Mutating a minibinder against a Pre-C2HC domain-containing protein

A phenylalanine on one of the target's helices sat against a leucine and two aromatic rings of the starting binder, in a site that also included valines, a histidine and arginine-bearing loops. The target was a Pre-C2HC domain-containing protein from the spider group Entelegynae, and the binder was a helical miniprotein of 63 residues. Every structure described here, and every gain, loss or tie, was computed rather than measured.

Target sequence: MSNEAAANGSSSEGELDDLDCLNFPGDVDWSSTLVLRCDPKGAPYNMSDVVNALFHVVRRNEVFNLGPTFLNHAYTLSFKTTFAMENFVKFTRNPRFKGIKVKGQTCSLVRVPSKCVTVKVRNIPLEVDSVHIVSILKQYGTVVKTELIKSNFRGWFHVYTNERKFDLFLKSNVQVSDLPYGIEVKGLYGGVSVEERNPKCLECFYSGHKGDVCEYPGCILYKSK

Starting binder: NNYSYDDYSADEMVEKAVYIFGEAEELDKELTREFLKFFGAEKHFDIVVEVLRKVIKARKEAQ

Here is the predicted structure of the unmutated complex.
């Protein structure tokens, strides 16, 4: 999500900046939601125009909701499952696909910036109840799903590992980078990984690269070493 | 469960493909195949490509 949107110059003052005014509360699960953004110059786009265009490109029974926003050129499109949304995104990312057209205007599909993250905790034996891990994670957000991981090793099917997944909606003041790399539970140390944790450049604060590749003078965001 | 809702007919896929690709400058067979794969309807490839060829040709001749 972030890399593709930032790579096309939307980071400066492009079309995606108008989506910044849309409110997507951090304590709601937006992981199955896209924003359909059409060219503002063709606005307004009524619901029937959008439905007609989407009907031809979405699979039946996979869409949960299509909702207007207060921007007259943007709609939210939500799917019944994240799997359905990801399959749709996979097709629409084909570089030869030129996008969805509504009233003759090309529209883009943008992921809602998600503060719902998947946290994997490892090396805490399953004899320790997950509630003790959830208790620690609550300082960063709301845990909405806990999943125990089974081995997929041949001859070892259905045997649980010491890995757990947690879906966590971050508090509004918590960034993914604030999440710990390790936790201690009942005297046991567990490793913590976060799927969406991007590297952060300590030289320029710009996400998406490490400081060792950011020897400015070309980085205009550098200020806080 | 009941896969009848996911079993798209040739007519349905023609309608979708014409809507999505009918204004294309050229017929893109590989993209059309990927589109049909997304719907689980690759069996309709030949029919859809035939219709798209005619639609694109007719639109260009009307311009």
């Amino acid at each position: 999500m972030s890399n593709e949107a930032a790579a096309n110059g939307s980071s400066s003052e492009g079309e995606l900046d108008d989506l910044d005014c849309l409110n997507f509360p951090g304590d709601v699960d937006w992981s199955s939601t896209l924003v359909l953004r059409c060219d503002p110059k063709g606005a307004p786009y009524n619901m029937s125009d959008v439905v007609n265009a989407l009907f031809h490109v979405v699979r039946r029974n996979e869409v949960f909701n299509l909702g207007p926003t207060f921007l007259n050129h943007a709609y939210t499109l939500s799917f019944k499952t994240t799997f359905a949304m990801e399959n749709f995104v996979k097709f629409t990312r084909n570089p030869r696909f030129k996008g969805i057209k509504v009233k003759g205007q090309t529209c883009s599909l943008v992921r809602v910036p998600s503060k719902c993250v998947t946290v994997k905790v490892r090396n805490i034996p399953l004899e320790v109840d997950s509630v003790h891990i959830v208790s620690i994670l609550k300082q960063y957000g709301t845990v909405v799903k806990t999943e125990l991981i089974k081995s997929n090793f041949r001859g070892w099917f259905h045997v649980y590992t010491n890995e757990r997944k947690f879906d966590l909606f971050l508090k509004s003041n918590v960034q993914v980078s604030d999440l710990p790399y390790g936790i201690e539970v009942k005297g046991l140390y567990g490793g913590v990984s976060v799927e969406e944790r991007n590297p952060k450049c300590l030289e320029c604060f710009y996400s998406g690269h490490k400081g060792d590749v950011c020897e400015y003078p070309g980085c205009i965001l550098y200020k806080s070493k | 469960n009941n896969y009848s809702y996911d079993d798209y007919s040739a007519d349905e896929m023609v309608e979708k493909a014409v809507y999505i690709f009918g204004e294309a400058e050229e017929l893109d067979k590989e993209l059309t195949r990927e589109f049909l794969k997304f719907f689980g309807a690759e069996k309709h490839f030949d029919i859809v490509v035939e219709v798209l060829r005619k639609v694109i040709k007719a639109r260009k001749e009307a311009q």

Each round made one mutation in the reference, meaning the best design so far, and compared the variant with it. The starting binder was the first reference.

Round 1 tried E34H, and computed binding went down sharply. E34, on the binder's second helix, had only grazed target F91 and N94, and the variant could not be placed reliably on the target. So marginal a contact does not explain so large a loss.

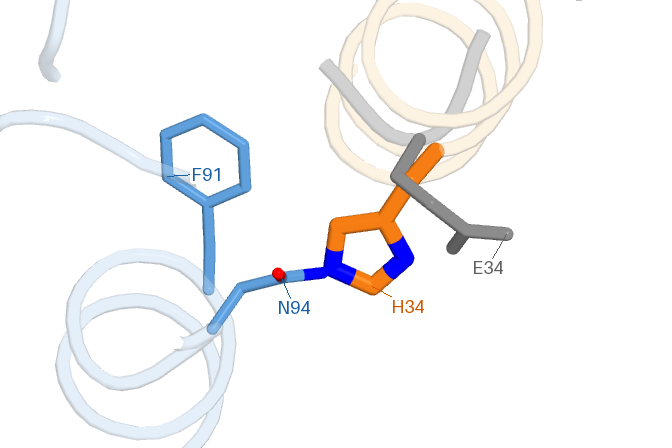
E34H near target F91 and N94, with the old side chain in gray, the new one in orange and target residues in blue. In every panel, a dashed line is a polar contact in that particular model; the text follows the consensus of the predictions, so the two can differ.

In round 2, Y19T ranked about level with the reference and was not kept. On the binder's first helix, the tyrosine had hydrogen-bonded to target N52 and rested against A53 and H56, whereas the shorter threonine reached only H56. Binder Y8 and E12 also lost their contacts with target R60, while binder E15 settled against target H56. The contacts alone do not explain why this cost so little.

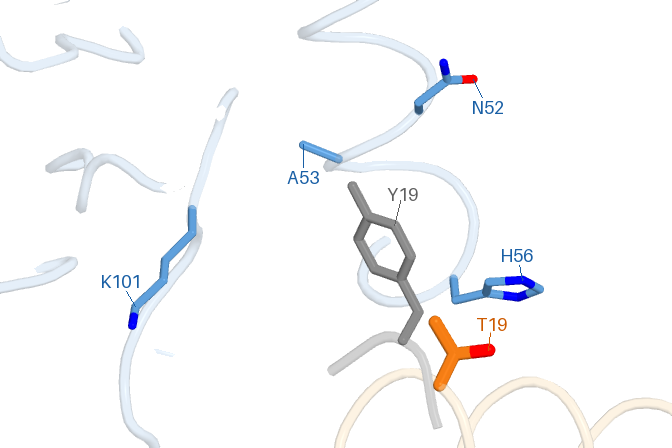
Y19T beside target N52, A53, H56 and K101.

Round 3 tested F39W, which was expected to be a weaker binder. F39, on the binder's second helix, had lain against target V57, V58 and R59. With tryptophan there, the model found no dependable arrangement of the complex. The larger double ring may have needed more room than this stretch of the target offered.

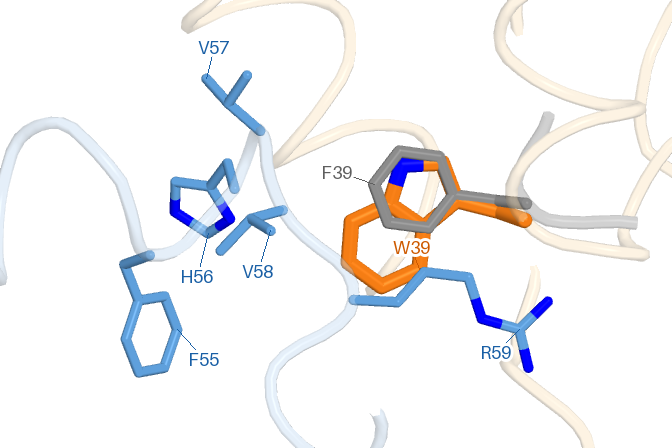
F39W alongside target residues F55 to R59.

With E15R in round 4, the design ranked lower. E15, on the binder's first helix, had made only a glancing contact with target H56, and the variant's placement was uncertain. Swapping a negative charge for a positive one may be unfavorable near an arginine-rich site, although no specific contact demonstrated this.

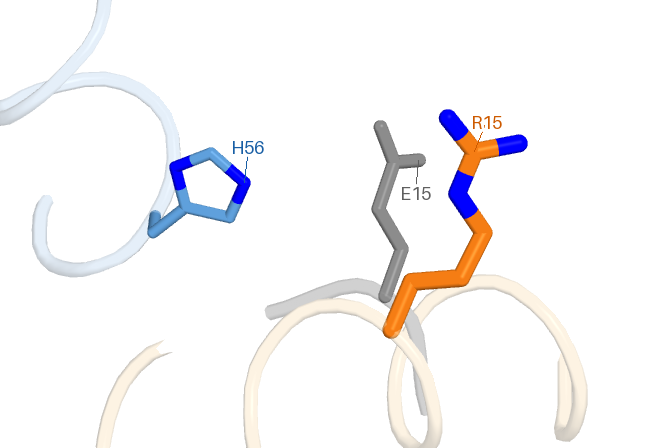
E15R next to target H56.

Round 5 introduced L31K, and the design was far less likely to bind, by the model. L31, on the binder's second helix, had nestled among target F91, N94, R96 and F97. The lysine variant gave no trustworthy complex. Leucine suits a surface lined with aromatic rings, whereas lysine would probably have had to shed water from its charge and sit beside the equally positive target R96.

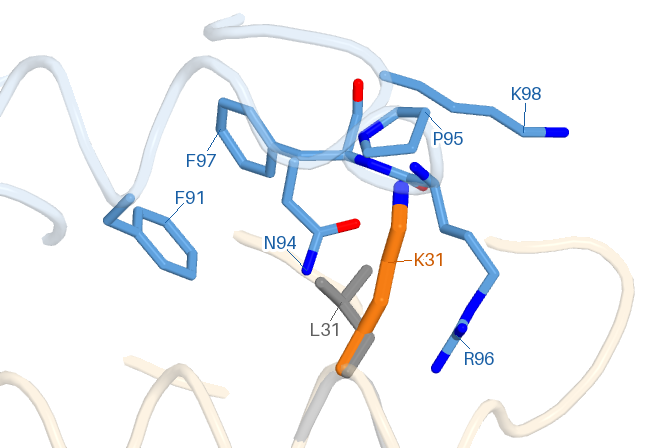
L31K laid onto the earlier design's pose, among target F91, N94, R96 and F97.

Round 6 made F38Y, and computed binding rose sharply. F38, on the binder's second helix, had contacted target R59, N87, F88 and F91, and its backbone had hydrogen-bonded to that arginine. Tyrosine preserved all of this, reached target V58 and added a hydrogen bond to the backbone of target R59. The likely advantage was a ring that still filled the site but now carried a polar hydroxyl. Elsewhere, binder D6 gained a hydrogen bond to target N61, and binder Y8 lost its bond to the backbone of target R60. The F38Y design became the reference.

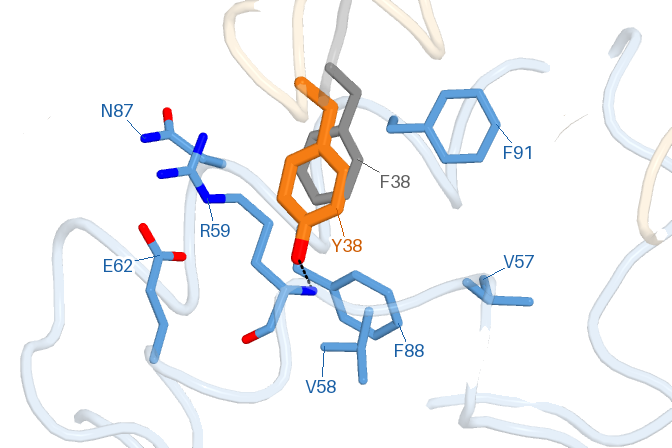
F38Y among target V58, R59, N87, F88 and F91.

I20L, in round 7, left computed binding about where it was. In the reference, this first-helix isoleucine touched target V57, and leucine reached H56 as well. Binder F21 gained a contact with target F97, while binder Y38 lost one with target V58. These similar nonpolar side chains appeared interchangeable, and isoleucine stayed.

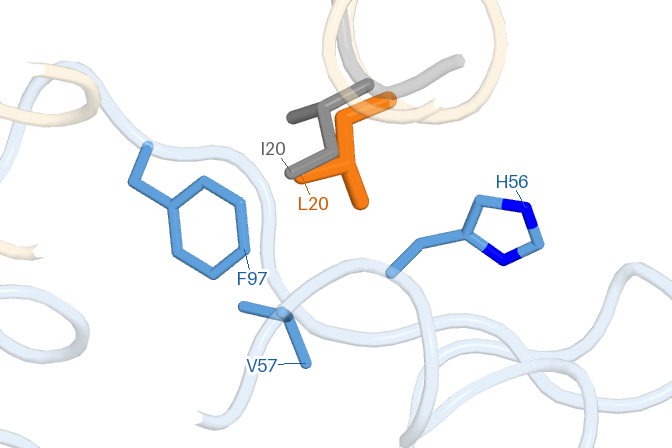
I20L facing target H56, V57 and F97.

Round 8 tried S4G, with no appreciable change in rank. Neither serine nor glycine at this binder loop position made a lasting contact with the target, which fits the outcome. Binder E30 came to lie against target R96, but the mutation was not carried forward.

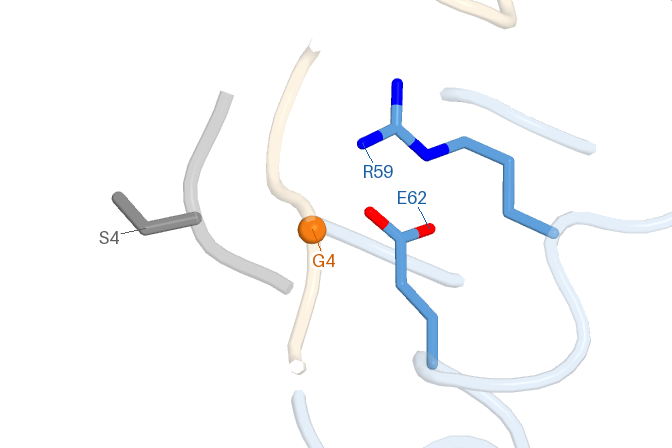
S4G with target R59 and E62, the old binder laid onto the new pose.

In round 9, F21H was about as likely to bind as the reference, by the model. F21, on the binder's first helix, had just brushed target F91, and histidine made no persistent contact. Among other shifts, binder I20 exchanged target V57 for F97, and binder L31 lost touch with target N94. The phenylalanine seemed to contribute little, and the reference stood.

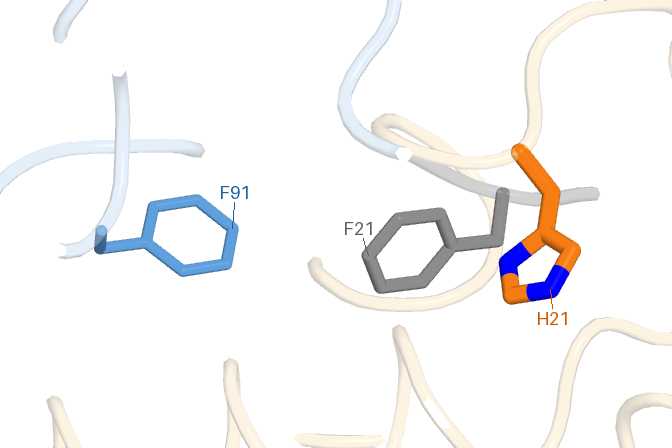
F21H near target F91.

Round 10 tested Y38A, which ranked far lower. Alanine's methyl group could hardly span the surface that tyrosine had covered, from target V58 and R59 across to N87, F88 and F91, and it offered no hydroxyl. The model could not settle on a bound structure. Together with round 6, this suggested that the ring supplied important packing and the hydroxyl improved on it.

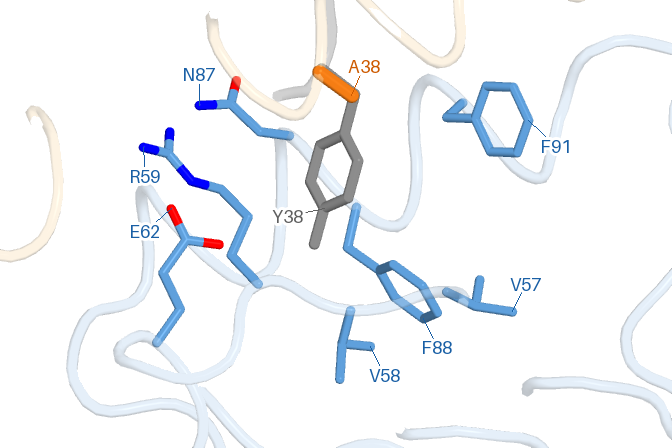
Y38A among target V58, R59, N87, F88 and F91.

Round 11 introduced F39M, and the design was expected to be a stronger binder. Methionine kept the contacts with target V58 and R59, but gave up the one with V57 and a hydrogen bond from its own backbone to target R59. The backbone of binder Y38 also lost its bond to that arginine. In return, binder Y5 met target N61, binder Y8 regained its bond to the backbone of target R60, and binder K16 no longer sat near that residue's like charge. Since tryptophan had ranked lower here, a slimmer, flexible side chain may have let the neighboring interface settle better. F38Y/F39M became the reference.

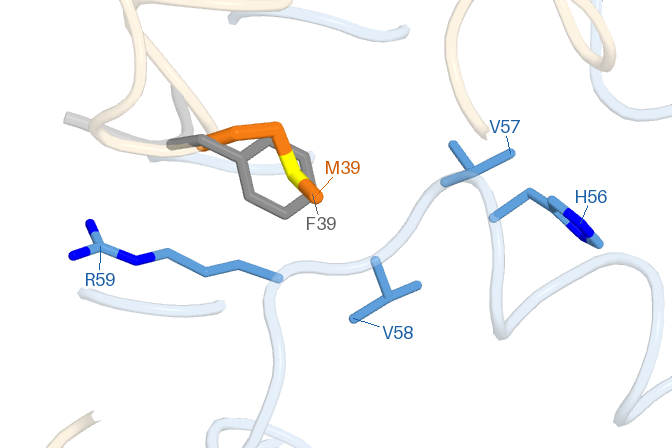
F39M alongside target H56, V57, V58 and R59.

After Y8F in round 12, computed binding went down. This binder loop tyrosine had leaned on target R60 and hydrogen-bonded to its backbone, while phenylalanine held no stable contact. The salt bridge from binder E12 to target R60 also disappeared, as did the bond from binder K16 to the backbone of target F55. The two side chains differ only by a hydroxyl, so that group probably helped hold this edge of the interface in place.

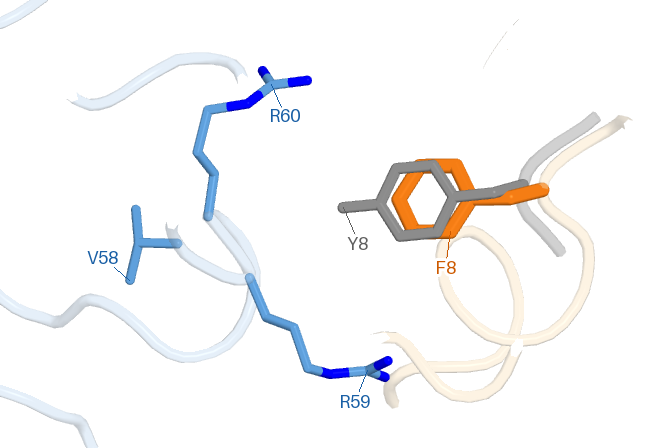
Y8F beside target V58, R59 and R60.

Round 13 made Y5D, and the ranking was essentially unchanged. The tyrosine, in the same binder loop, had rested on target N61, and aspartate found no regular partner. That contact therefore seemed dispensable, and an unlikely source of the gain in round 11. Y5 was retained.

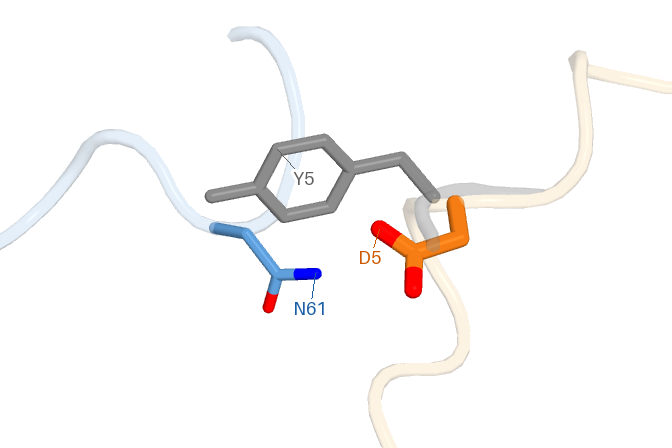
Y5D next to target N61.

R53K, in round 14, was neutral for computed binding and was not adopted. This position on the binder's third helix made no sustained contact with the target as either arginine or lysine, and the swap preserved the positive charge.

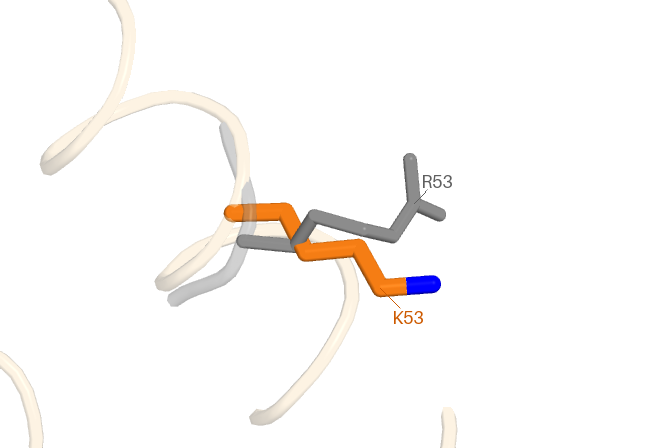
R53K on the binder, with no target residue close enough to be drawn.

Round 15 applied I20L to the F38Y/F39M reference, and the two ranked about equally. Leucine touched target H56, V57 and F97, where isoleucine had touched only V57. Binder Y38 gained hydrogen bonds to target V57 and R59 but lost its contact with V58. A longer list of contacts did not amount to better predicted binding, and the reference was unchanged.

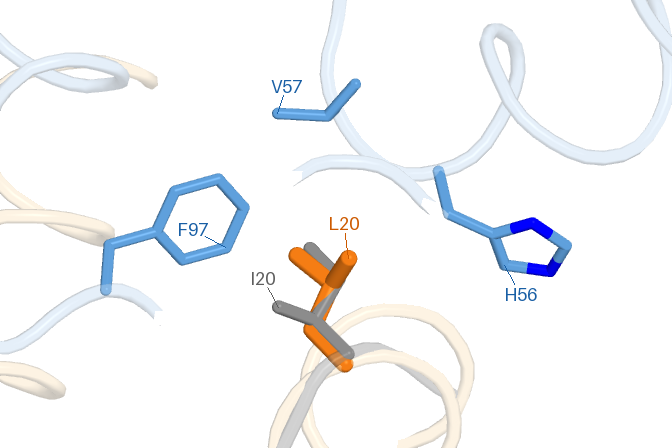
I20L with target H56, V57 and F97.

In round 16, R59K in the binder was expected to bind about as well as the reference. Binder R59, distinct from the target arginine with the same number, lay on the third helix, and neither it nor lysine engaged the target consistently. The contact between binder Y5 and target N61 dropped out, again at no evident cost. The mutation was set aside.

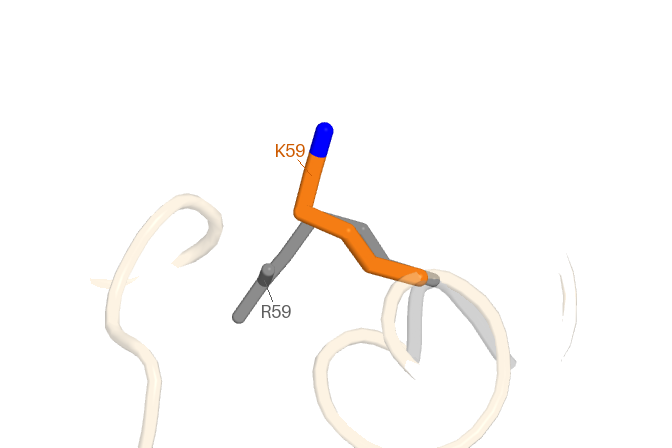
R59K on the binder, with no target residue near enough to be shown.

Round 17 tried F35I, and computed binding fell steeply. Both side chains, on the binder's second helix, lay against target F91, and binder M39 even gained a contact with target V57. The contacts thus do not account for the loss. One possibility is that branched isoleucine could not reproduce the fit of a flat ring, either against the target or within the binder's own core.

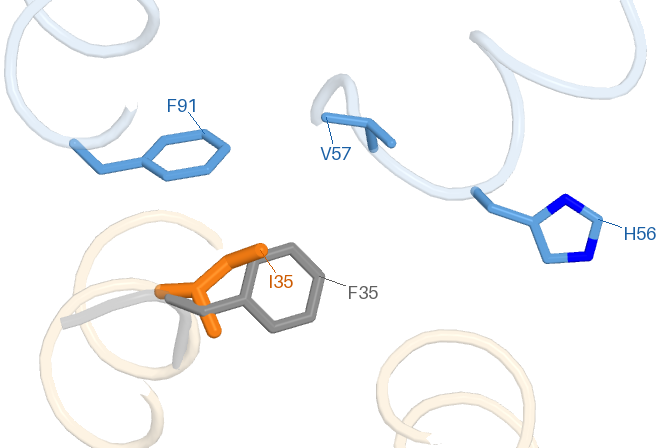
F35I with target H56, V57 and F91.

Round 18 tested I20Y, which ranked about the same as the reference and was not kept. Tyrosine extended beyond isoleucine's contact with target V57 to H56, F97 and I100, and hydrogen-bonded to the backbone of target A53. Meanwhile, binder Y38 traded its bond to the backbone of target R59 for one to that of V57 and lost target V58, and binder L31 lost target N94. The gains and losses may have offset each other.

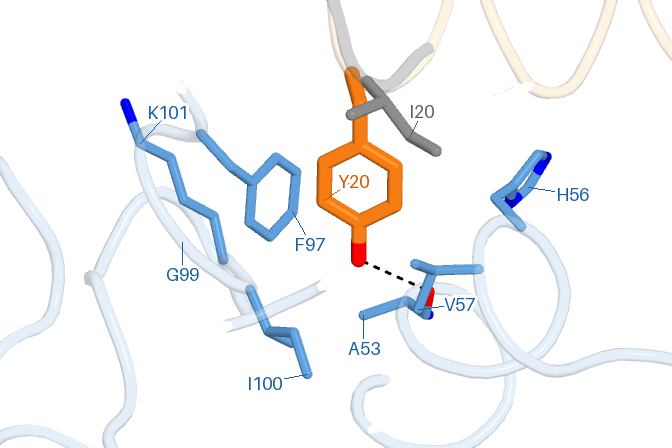
I20Y among target A53, H56, V57, F97 and I100.

The best design of the series was F38Y/F39M. It ranked far higher than the starting binder, and its interface was predicted with confidence.

Final binder: NNYSYDDYSADEMVEKAVYIFGEAEELDKELTREFLKYMGAEKHFDIVVEVLRKVIKARKEAQ

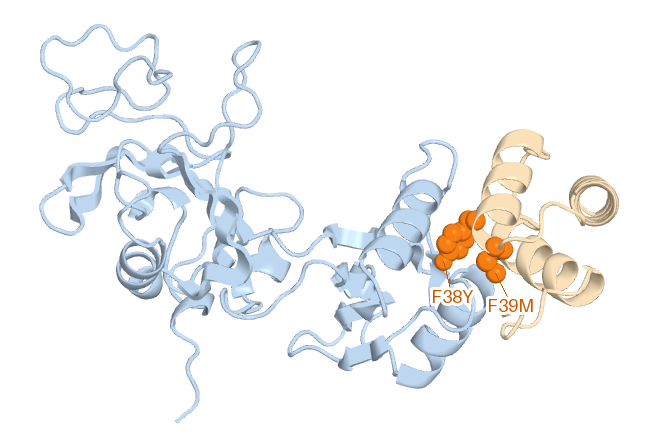
The final complex, with the target in pale blue, the binder in pale orange and the F38Y/F39M side chains as orange spheres.

For this target, the predictions favored a binder whose second helix laid a largely nonpolar face across target F91 and the stretch around target V58 and R59. In the binder, that meant leucine at 31, an aromatic phenylalanine at 35, tyrosine at 38 to combine packing with a hydrogen bond to the target backbone, and flexible methionine at 39 in preference to a ring. They also favored tyrosine at binder position 8, able to bond to the backbone of target R60.

Around this center, the best design paired binder E12 with target R60, and binder D28 and E30 with target R96, although no mutation tested these salt bridges directly. Binder positions 4, 5, 19, 20, 21, 53 and 59 tolerated the substitutions tried without improving. The changes to avoid in the binder, by the model, were a positive charge at 31, loss of the ring at 35 or 38, extra bulk at 39, removal of the hydroxyl at 8, and replacement of the glutamates at 15 and 34 by arginine and histidine, respectively.